Editing a nanobody against a Bacillota nucleotidyltransferase

The target was a predicted nucleotidyltransferase from Bacillota, or possibly one domain of it: MCRKSEFNIIIEQMKKIYEKAFGENLVRIFLYGSYARGDYNEFSDIDLAAIAKGDRITLQKILEEVWDEAADLGLEYDTIISPTVIPFDEFERYKEILPYYRNIEAEGVVISA

The starting binder was this nanobody: QVQLQESGGGLVQPGGSLRLSCAASGFTLSGYAMSWVRQAPGEGREWVSYISPGKGRTYYADSVKGRFTIARDNVKNTLYLLMDSLKSDDTAVYYCARHGVIFLGDDDDHGEVVWGQGTQVTVSS

This is the structural model for those sequences.
Amino acid sequence: MCRKSEFNIIIEQMKKIYEKAFGENLVRIFLYGSYARGDYNEFSDIDLAAIAKGDRITLQKILEEVWDEAADLGLEYDTIISPTVIPFDEFERYKEILPYYRNIEAEGVVISA
Amino acid sequence: QVQLQESGGGLVQPGGSLRLSCAASGFTLSGYAMSWVRQAPGEGREWVSYISPGKGRTYYADSVKGRFTIARDNVKNTLYLLMDSLKSDDTAVYYCARHGVIFLGDDDDHGEVVWGQGTQVTVSS
């Protein structure tokens, strides 16, 4: 379980990881789940979702590298970081329809600039 | 329905070996980060090992590094923990856990860690 100062470091490092991975295709990064709601515990994942331009297959391949970096970072701070990516067109199309996307919209905290 | 079922625990002497299994149903195991977590009597849960989705990069707590191996069999949709050189300190209930979502659009899995019920490992003379 990480401290508040460690959480902020993790968030800043994950922003850099996402920016490096997706570059100008990166639209937005959401923090969601228990950390966004404030009801996390010592076993909760830090859940992040990037919205990025691109097709699903390409974005998922890039996400695998993001997962590797997130795993290394999470181990350093004894926590699990769970990064995902959503294609921009899919998110815009389904954000009021699919429960997962609605939850990100409803409870998510935008952490990107 | 998403479920995890651990098995393979038991009583073993110090220096012995065990293989734990975690059968997954309701989801494709390789699409998720998976872990083994243990809890000794009267203690909090301790992270043991972790495998990333996709390529399956593996990570270990210092206390088990070099002795334990996490592995997955995508054909059987089963996660394993191979434990060698067991010590009395390894006595615990071992849980497998499913973590973060890699596959977009799956509305059953987001933000929630899924736990198995655990399997007891006892290392005793």
């Amino acid at each position: 379980m990480c401290r508040k100062s460690e959480f902020n470091i993790i968030i800043e490092q994950m922003k850099k990881i996402y920016e490096k991975a997706f570059g100008e295709n990166l639209v937005r990064i959401f923090l969601y789940g228990s950390y966004a709601r404030g009801d996390y515990n010592e076993f909760s994942d830090i859940d992040l979702a990037a919205i990025a331009k691109g097709d699903r297959i390409t974005l998922q391949k890039i996400l695998e590298e993001v997962w590797d970096e997130a795993a290394d970072l999470g181990l350093e701070y004894d926590t699990i970081i769970s990064p995902t990516v959503i294609p921009f067109d899919e998110f815009e199309r389904y954000k009021e329809i699919l429960p997962y996307y609605r939850n990100i919209e409803a409870e998510g905290v935008v952490i990107s600039a | 329905q998403v479920q995890l079922q651990e098995s393979g625990g038991g009583l073993v002497q110090p220096g012995g070996s065990l293989r734990l299994s975690c059968a997954a149903s309701g989801f494709t195991l390789s699409g998720y980060a998976m872990s083994w977590v243990r809890q000794a009597p009267g203690e909090g849960r301790e992270w043991v090992s972790y495998i990333s989705p996709g390529k399956g990069r593996t990570y270990y707590a210092d206390s088990v590094k070099g002795r334990f191996t996490i592995a997955r069999d995508n054909v059987k949709n089963t996660l394993y923990l191979l434990m060698d050189s067991l010590k009395s300190d390894d006595t615990a209930v071992y849980y497998c856990a499913r973590h973060g979502v890699i596959f977009l659009g799956d509305d059953d899995d987001h933000g929630e860690v899924v736990w198995g019920q655990g399997t007891q490992v006892t290392v005793s003379s």

The site spanned helices, strands and loops of the target, mixing hydrophobic residues such as Phe43, Trp67, Leu75 and Ile80 with acids such as Asp45 and Asp72. The nanobody's CDR2 loop lay along the helix carrying target Trp67, while CDR3 hydrogen-bonded to a strand at target Ser82 and Thr84. Numbering runs sequentially along each chain, not by an antibody scheme.

Each mutant was built on the best design so far, the incumbent. All structures and outcomes here are computed predictions, unverified by experiment.

The first mutant had leucine in place of Pro53 and asparagine in place of Tyr59. Its predicted interaction lost strength against the starting design. The proline had rested on target Trp67, and the tyrosine on target Ala71 and Leu75. Small, polar asparagine may cover that patch poorly, but the mutant could not be placed reliably.

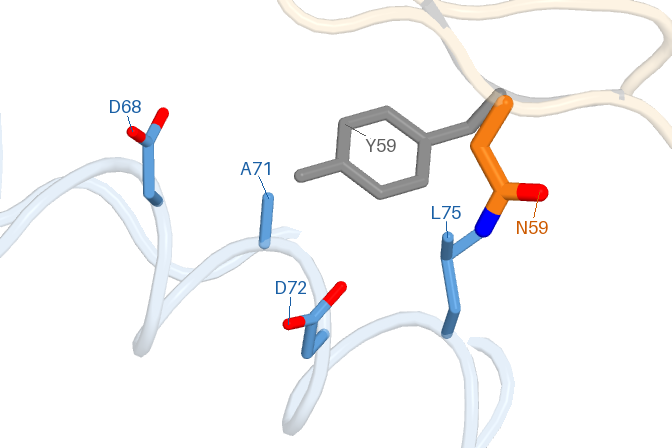
Asparagine (orange) in place of Tyr59 (gray), laid onto the earlier pose, with target Asp68, Ala71, Asp72 and Leu75 (blue). Throughout, dashed lines are the polar contacts of just the one model drawn; only those that persist from model to model count as bonds in the text.

With lysine in place of Leu104 and proline in place of Asp107, the modelled interface was less stable. The leucine had lain against target Arg56 and Ile86, and the aspartate against target Pro99. No dependable arrangement emerged. Lysine might repel the arginine, or proline might constrain the loop.

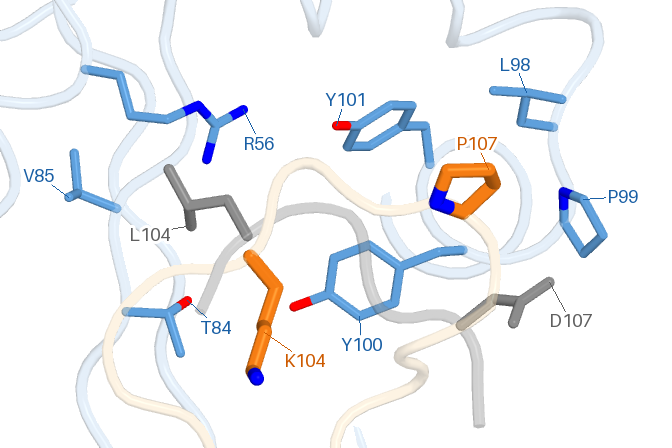
Lysine in place of Leu104 and proline in place of Asp107, near target Arg56, Pro99 and Tyr100.

Given lysine in place of Gly54 and glutamate in place of Asp107, binding was expected to be comparable, and the incumbent stayed. The nanobody shifted, losing contacts with target Phe43, Leu75, Thr84 and Pro99, while the lysine only grazed target Asp45. The contacts do not explain why this cost so little.

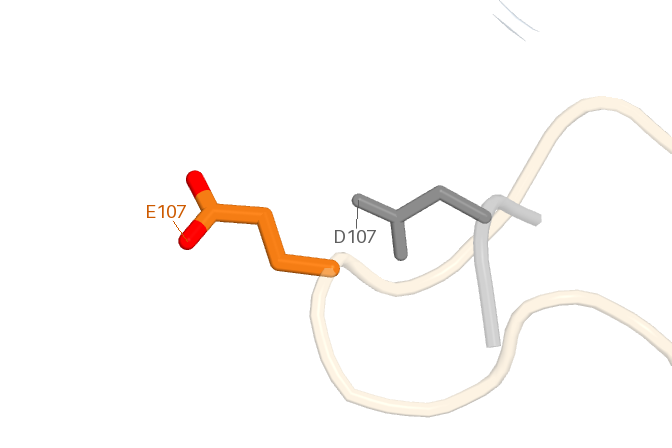
Glutamate in place of Asp107, with the old binder laid onto the new pose.

Leucine in place of Pro53 returned, now with tyrosine in place of His110, and the predicted interaction weakened. The original residues had met target Trp67 and Tyr100, respectively. Both replacements are larger, but without a trustworthy structure, crowding remained a guess.

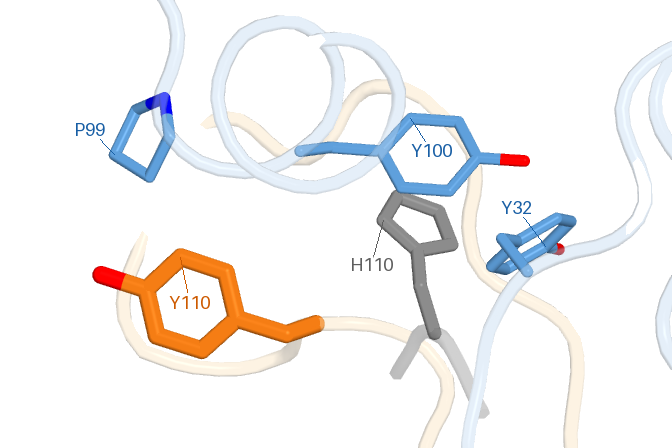
Tyrosine in place of His110, laid onto the earlier pose, with target Tyr32, Pro99 and Tyr100.

Valine in place of Ala33 and glutamate in place of His110 gave a less stable computed interface, of uncertain geometry. Branched valine may not fit where alanine met target Trp67, and a carboxylate is probably a poorer partner than histidine's ring for target Tyr100.

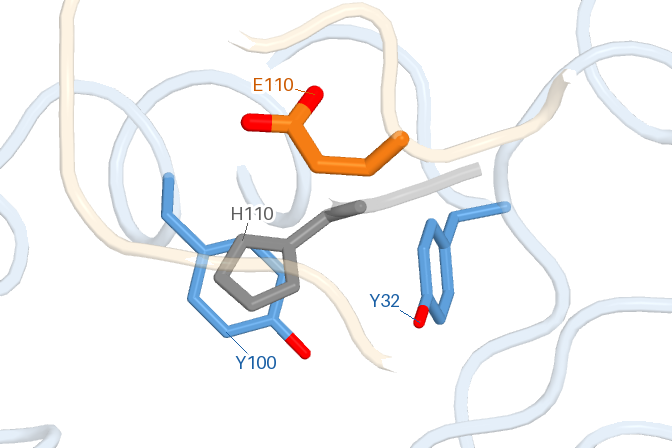
Glutamate in place of His110, with target Tyr32 and Tyr100.

With phenylalanine in place of His99 and histidine in place of Ile102, binding was predicted to be poorer. The new contacts were unresolved, but the old ones suggested reasons. Binder His99 had hydrogen-bonded to target Asp45, which phenylalanine's side chain cannot do, and the isoleucine had given target Leu63 a nonpolar partner.

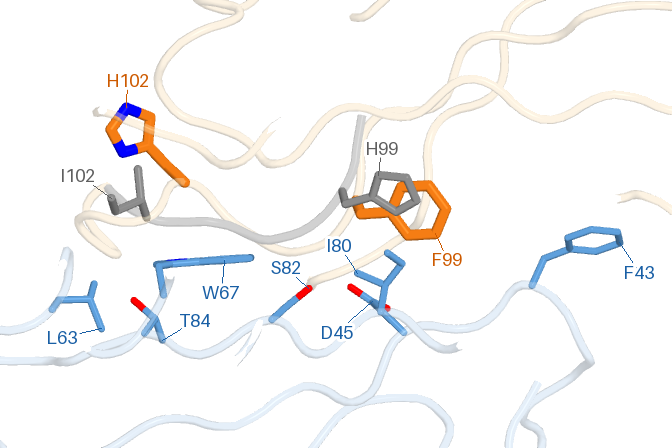
Phenylalanine in place of His99 and histidine in place of Ile102, near target Asp45, Leu63, Trp67 and Ile80.

The mutant with glutamate in place of Gly100 and leucine in place of Ile102 lost predicted strength and found no convincing position. The glycine's backbone had bonded to target Ser82, a close approach that a charged side chain might obstruct. Leucine could also have altered the fit against target Leu63.

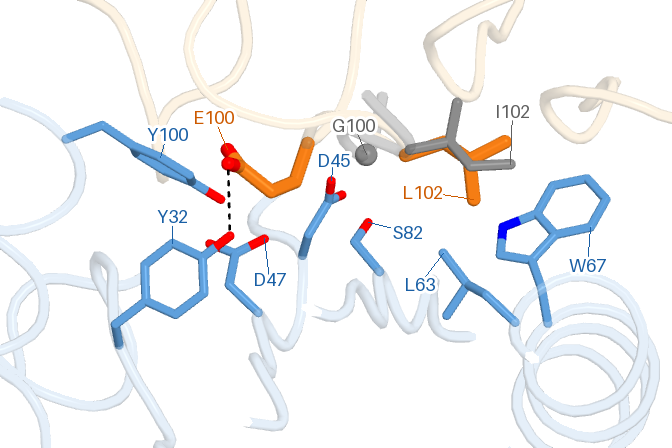
Glutamate in place of Gly100 and leucine in place of Ile102, near target Asp45, Asp47, Leu63 and Ser82.

Histidine in place of Val101 and phenylalanine in place of Val113 left the modelled interface about as stable as before. The phenylalanine pressed against target Asp45, which valine had only brushed, and the framework gained hydrogen bonds to target Glu42 and Asp78. Losing the backbone bond to target Thr84 and the contact with target Pro99 may have offset this. Neither edit was kept.

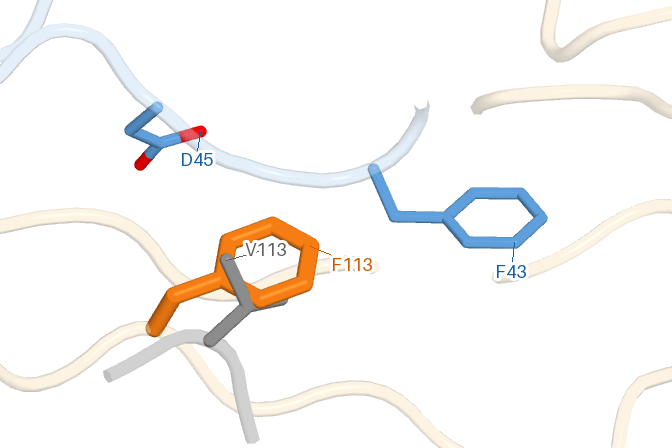
Phenylalanine in place of Val113, with target Phe43 and Asp45.

With asparagine in place of Gly100 and alanine in place of Gly111, poorer binding was expected, and the binding mode was unclear. Binder Gly100 had bonded to target Ser82, while Gly111 had skimmed target Tyr32 and Asp47. Either spot may need glycine's small size or backbone freedom.

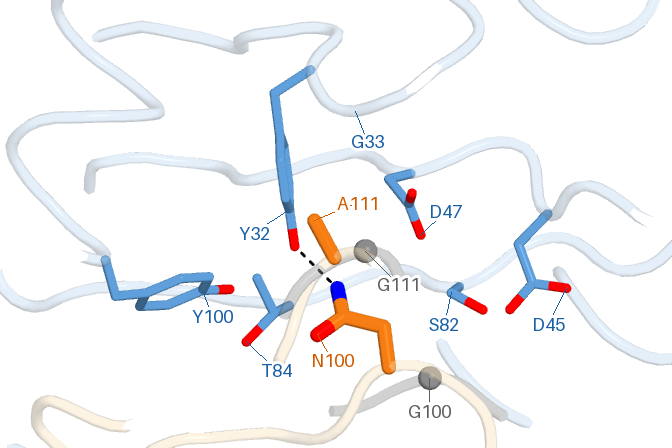
Asparagine in place of Gly100 and alanine in place of Gly111, near target Tyr32, Asp47 and Ser82.

Next came threonine in place of Ser52 and isoleucine in place of Asp106. The predicted interaction gained strength, and this mutant became the incumbent. The aspartate had lacked a steady partner, whereas isoleucine settled against target Leu98. Serine had lightly touched target Asp68, and threonine also grazed target Trp67 and Ala71. The new hydrophobic pairing plausibly outweighed a lost contact between binder Asp107 and target Pro99, though neither edit was tested alone.

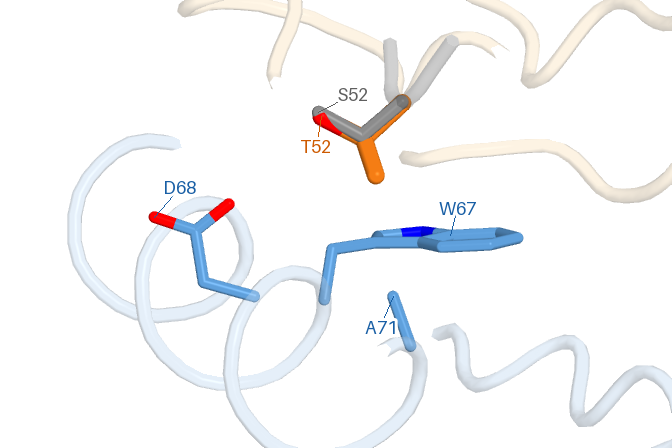
Threonine in place of Ser52, with target Trp67, Asp68 and Ala71.

With proline in place of Leu104 and tyrosine in place of Asp108, the computed interface was about as stable as the incumbent's. By now the leucine was resting on target Tyr100. Proline kept that contact, reached target Thr84 and made a backbone bond to target Arg56. Tyrosine, replacing an unengaged aspartate, also met target Tyr100. The extra contacts brought no evident benefit, and both edits were dropped.

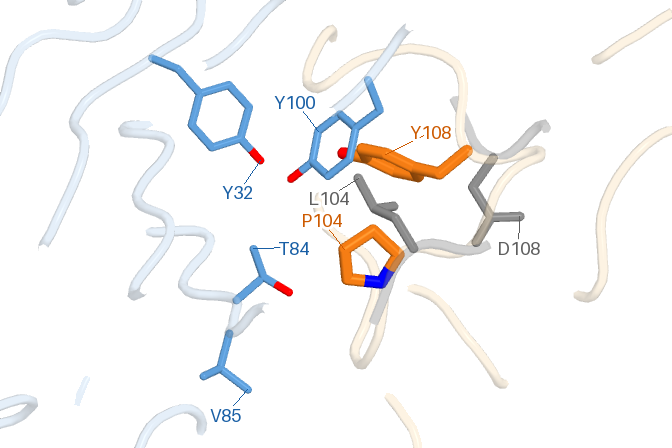
Proline in place of Leu104 and tyrosine in place of Asp108, near target Thr84 and Tyr100.

Lysine in place of His99 and valine in place of Gly111 made predicted binding poorer. Histidine had bonded to target Asp45 and lain against target Ile80, but lysine hardly reached the acid, suggesting that opposite charge could not substitute for fit. Valine lost glycine's faint touch on target Asp47. Elsewhere, binder Ile106 moved from target Leu98 to Tyr94, and binder Ile102 left target Gln60.

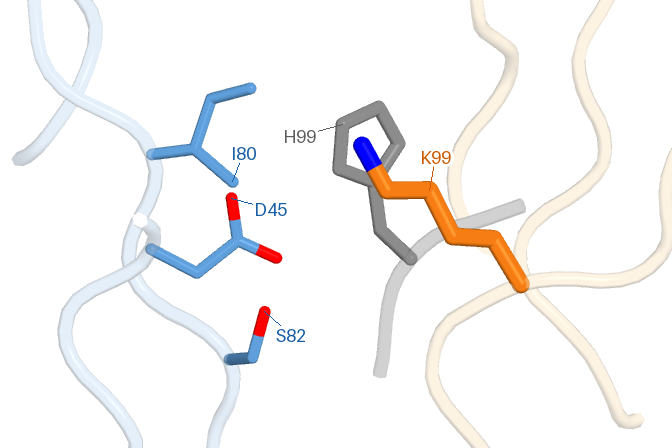
Lysine in place of His99, with target Asp45, Ile80 and Ser82.

A mutant with leucine in place of Pro53 and glutamine in place of Phe103 made a weaker predicted interaction. Leucine still met target Trp67, although binder Lys55 lost its salt bridge to target Glu65. The phenylalanine had spread across target Arg56, Leu59, Gln60, Val85 and Pro87, of which glutamine retained only Gln60. That lost coverage was a plausible cause, though the proline edit may have contributed.

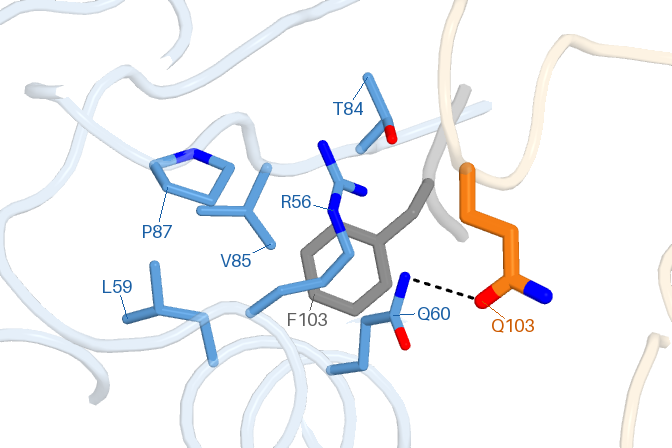
Glutamine in place of Phe103, near target Arg56, Leu59, Gln60, Val85 and Pro87.

With glycine in place of Val101 and tyrosine in place of Asp108, the modelled interface was far more stable, and both edits passed into a new incumbent. The backbone hydrogen bond at binder position 101 switched from target Thr84 to Trp67. Binder Leu104 left target Tyr100 for Arg56, Leu59 and Gln60, while binder Phe103 eased away from that glutamine. The new tyrosine only grazed target Thr84 and had brought no gain in its earlier pairing. Glycine's flexibility may therefore have let CDR3 reseat itself, but no mutant isolated it.

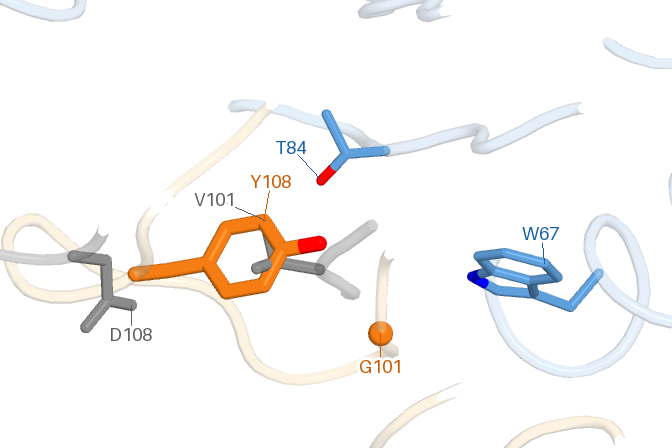
Glycine in place of Val101 and tyrosine in place of Asp108, with target Trp67 and Thr84.

Given glutamate in place of Tyr50 and alanine in place of Gly111, binding was expected to be far poorer, and no credible complex emerged. The tyrosine had covered target Ala71 and Ile80, a nonpolar patch where burying a charge would probably be costly. Replacing the glycine beside target Asp47 may have added to the damage.

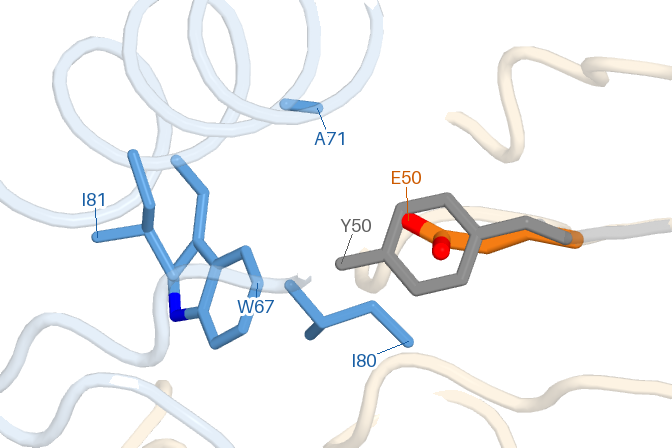
Glutamate in place of Tyr50, laid onto the earlier pose, with target Trp67, Ala71, Ile80 and Ile81.

With tyrosine in place of Arg57 and threonine in place of Phe103, the predicted interaction lost strength against the incumbent. Tyrosine preserved the contact with target Asp68 but, being neutral, gave up the salt bridge to target Asp72. Threonine brushed target Gln60 much as phenylalanine had, making the lost charge the likelier explanation.

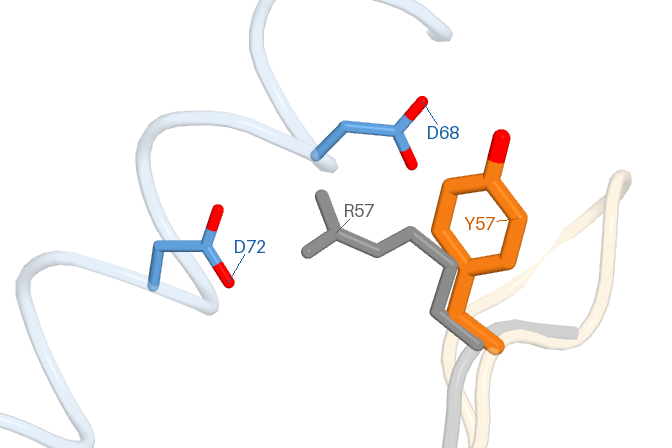
Tyrosine in place of Arg57, with target Asp68 and Asp72.

Glutamine in place of Tyr59 and methionine in place of Ile102 left computed stability about level, so the incumbent stood. Glutamine lost target Ala71 but kept tyrosine's hydrogen bond to target Asp72 and its contact with target Leu75. Flexible methionine held isoleucine's place on target Glu64 and Trp67, adding target Leu63 and a backbone bond to target Gln60. Binder Ile106 also reached target Tyr101. Gains and losses may have cancelled.

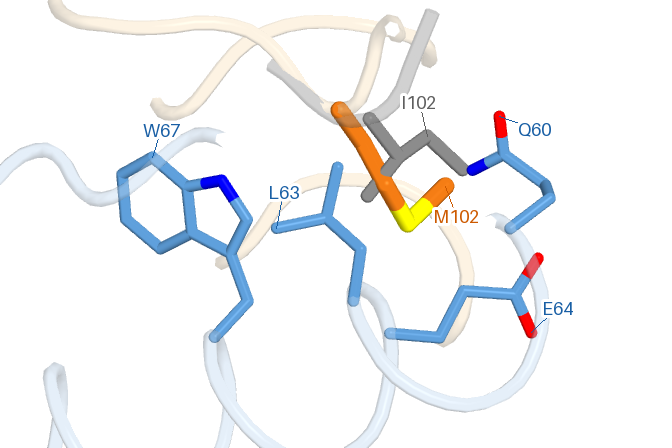
Methionine in place of Ile102, with target Gln60, Leu63, Glu64 and Trp67.

The best design overall carried threonine in place of Ser52, glycine in place of Val101, isoleucine in place of Asp106 and tyrosine in place of Asp108. It was predicted to bind far better than the start, with a confidently modelled interface.

Its sequence was: QVQLQESGGGLVQPGGSLRLSCAASGFTLSGYAMSWVRQAPGEGREWVSYITPGKGRTYYADSVKGRFTIARDNVKNTLYLLMDSLKSDDTAVYYCARHGGIFLGIDYDHGEVVWGQGTQVTVSS

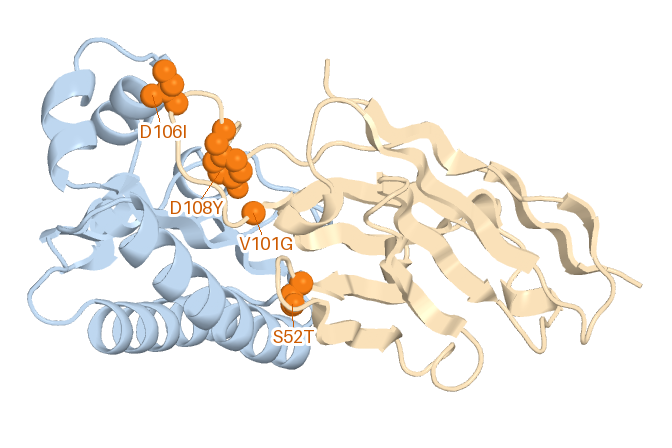
The final complex, with the target pale blue, the binder pale orange and side chains that differ from the start as orange spheres.

Against this target, the predictions favor a binder that covers the hydrophobic face of the Trp67 helix and pairs with its acids. On the binder, that means compact Ala33 and Pro53 against the tryptophan, aromatic Tyr50 over target Ala71 and Ile80, and positive Lys55 and Arg57 opposite target Asp68 and Asp72. Binder position 59 seems to need enough reach to hydrogen-bond to target Asp72, while framework Arg45, Trp115 and Trp47 cover target Phe43 and Leu75.

In CDR3, the predictions favor His99 against target Asp45, glycines at 100 and 101 for close backbone bonding, and His110 against target Tyr100. Hydrophobic side chains suit binder positions 102, 104 and 106, facing target Trp67, Leu59 and Leu98, respectively. The predictions disfavor an acid at binder position 50, leucine at 53, losing the charge at 57, replacing either histidine, and adding side chains at 100 or 111. Because every mutant carried paired edits, each of these preferences remains an inference.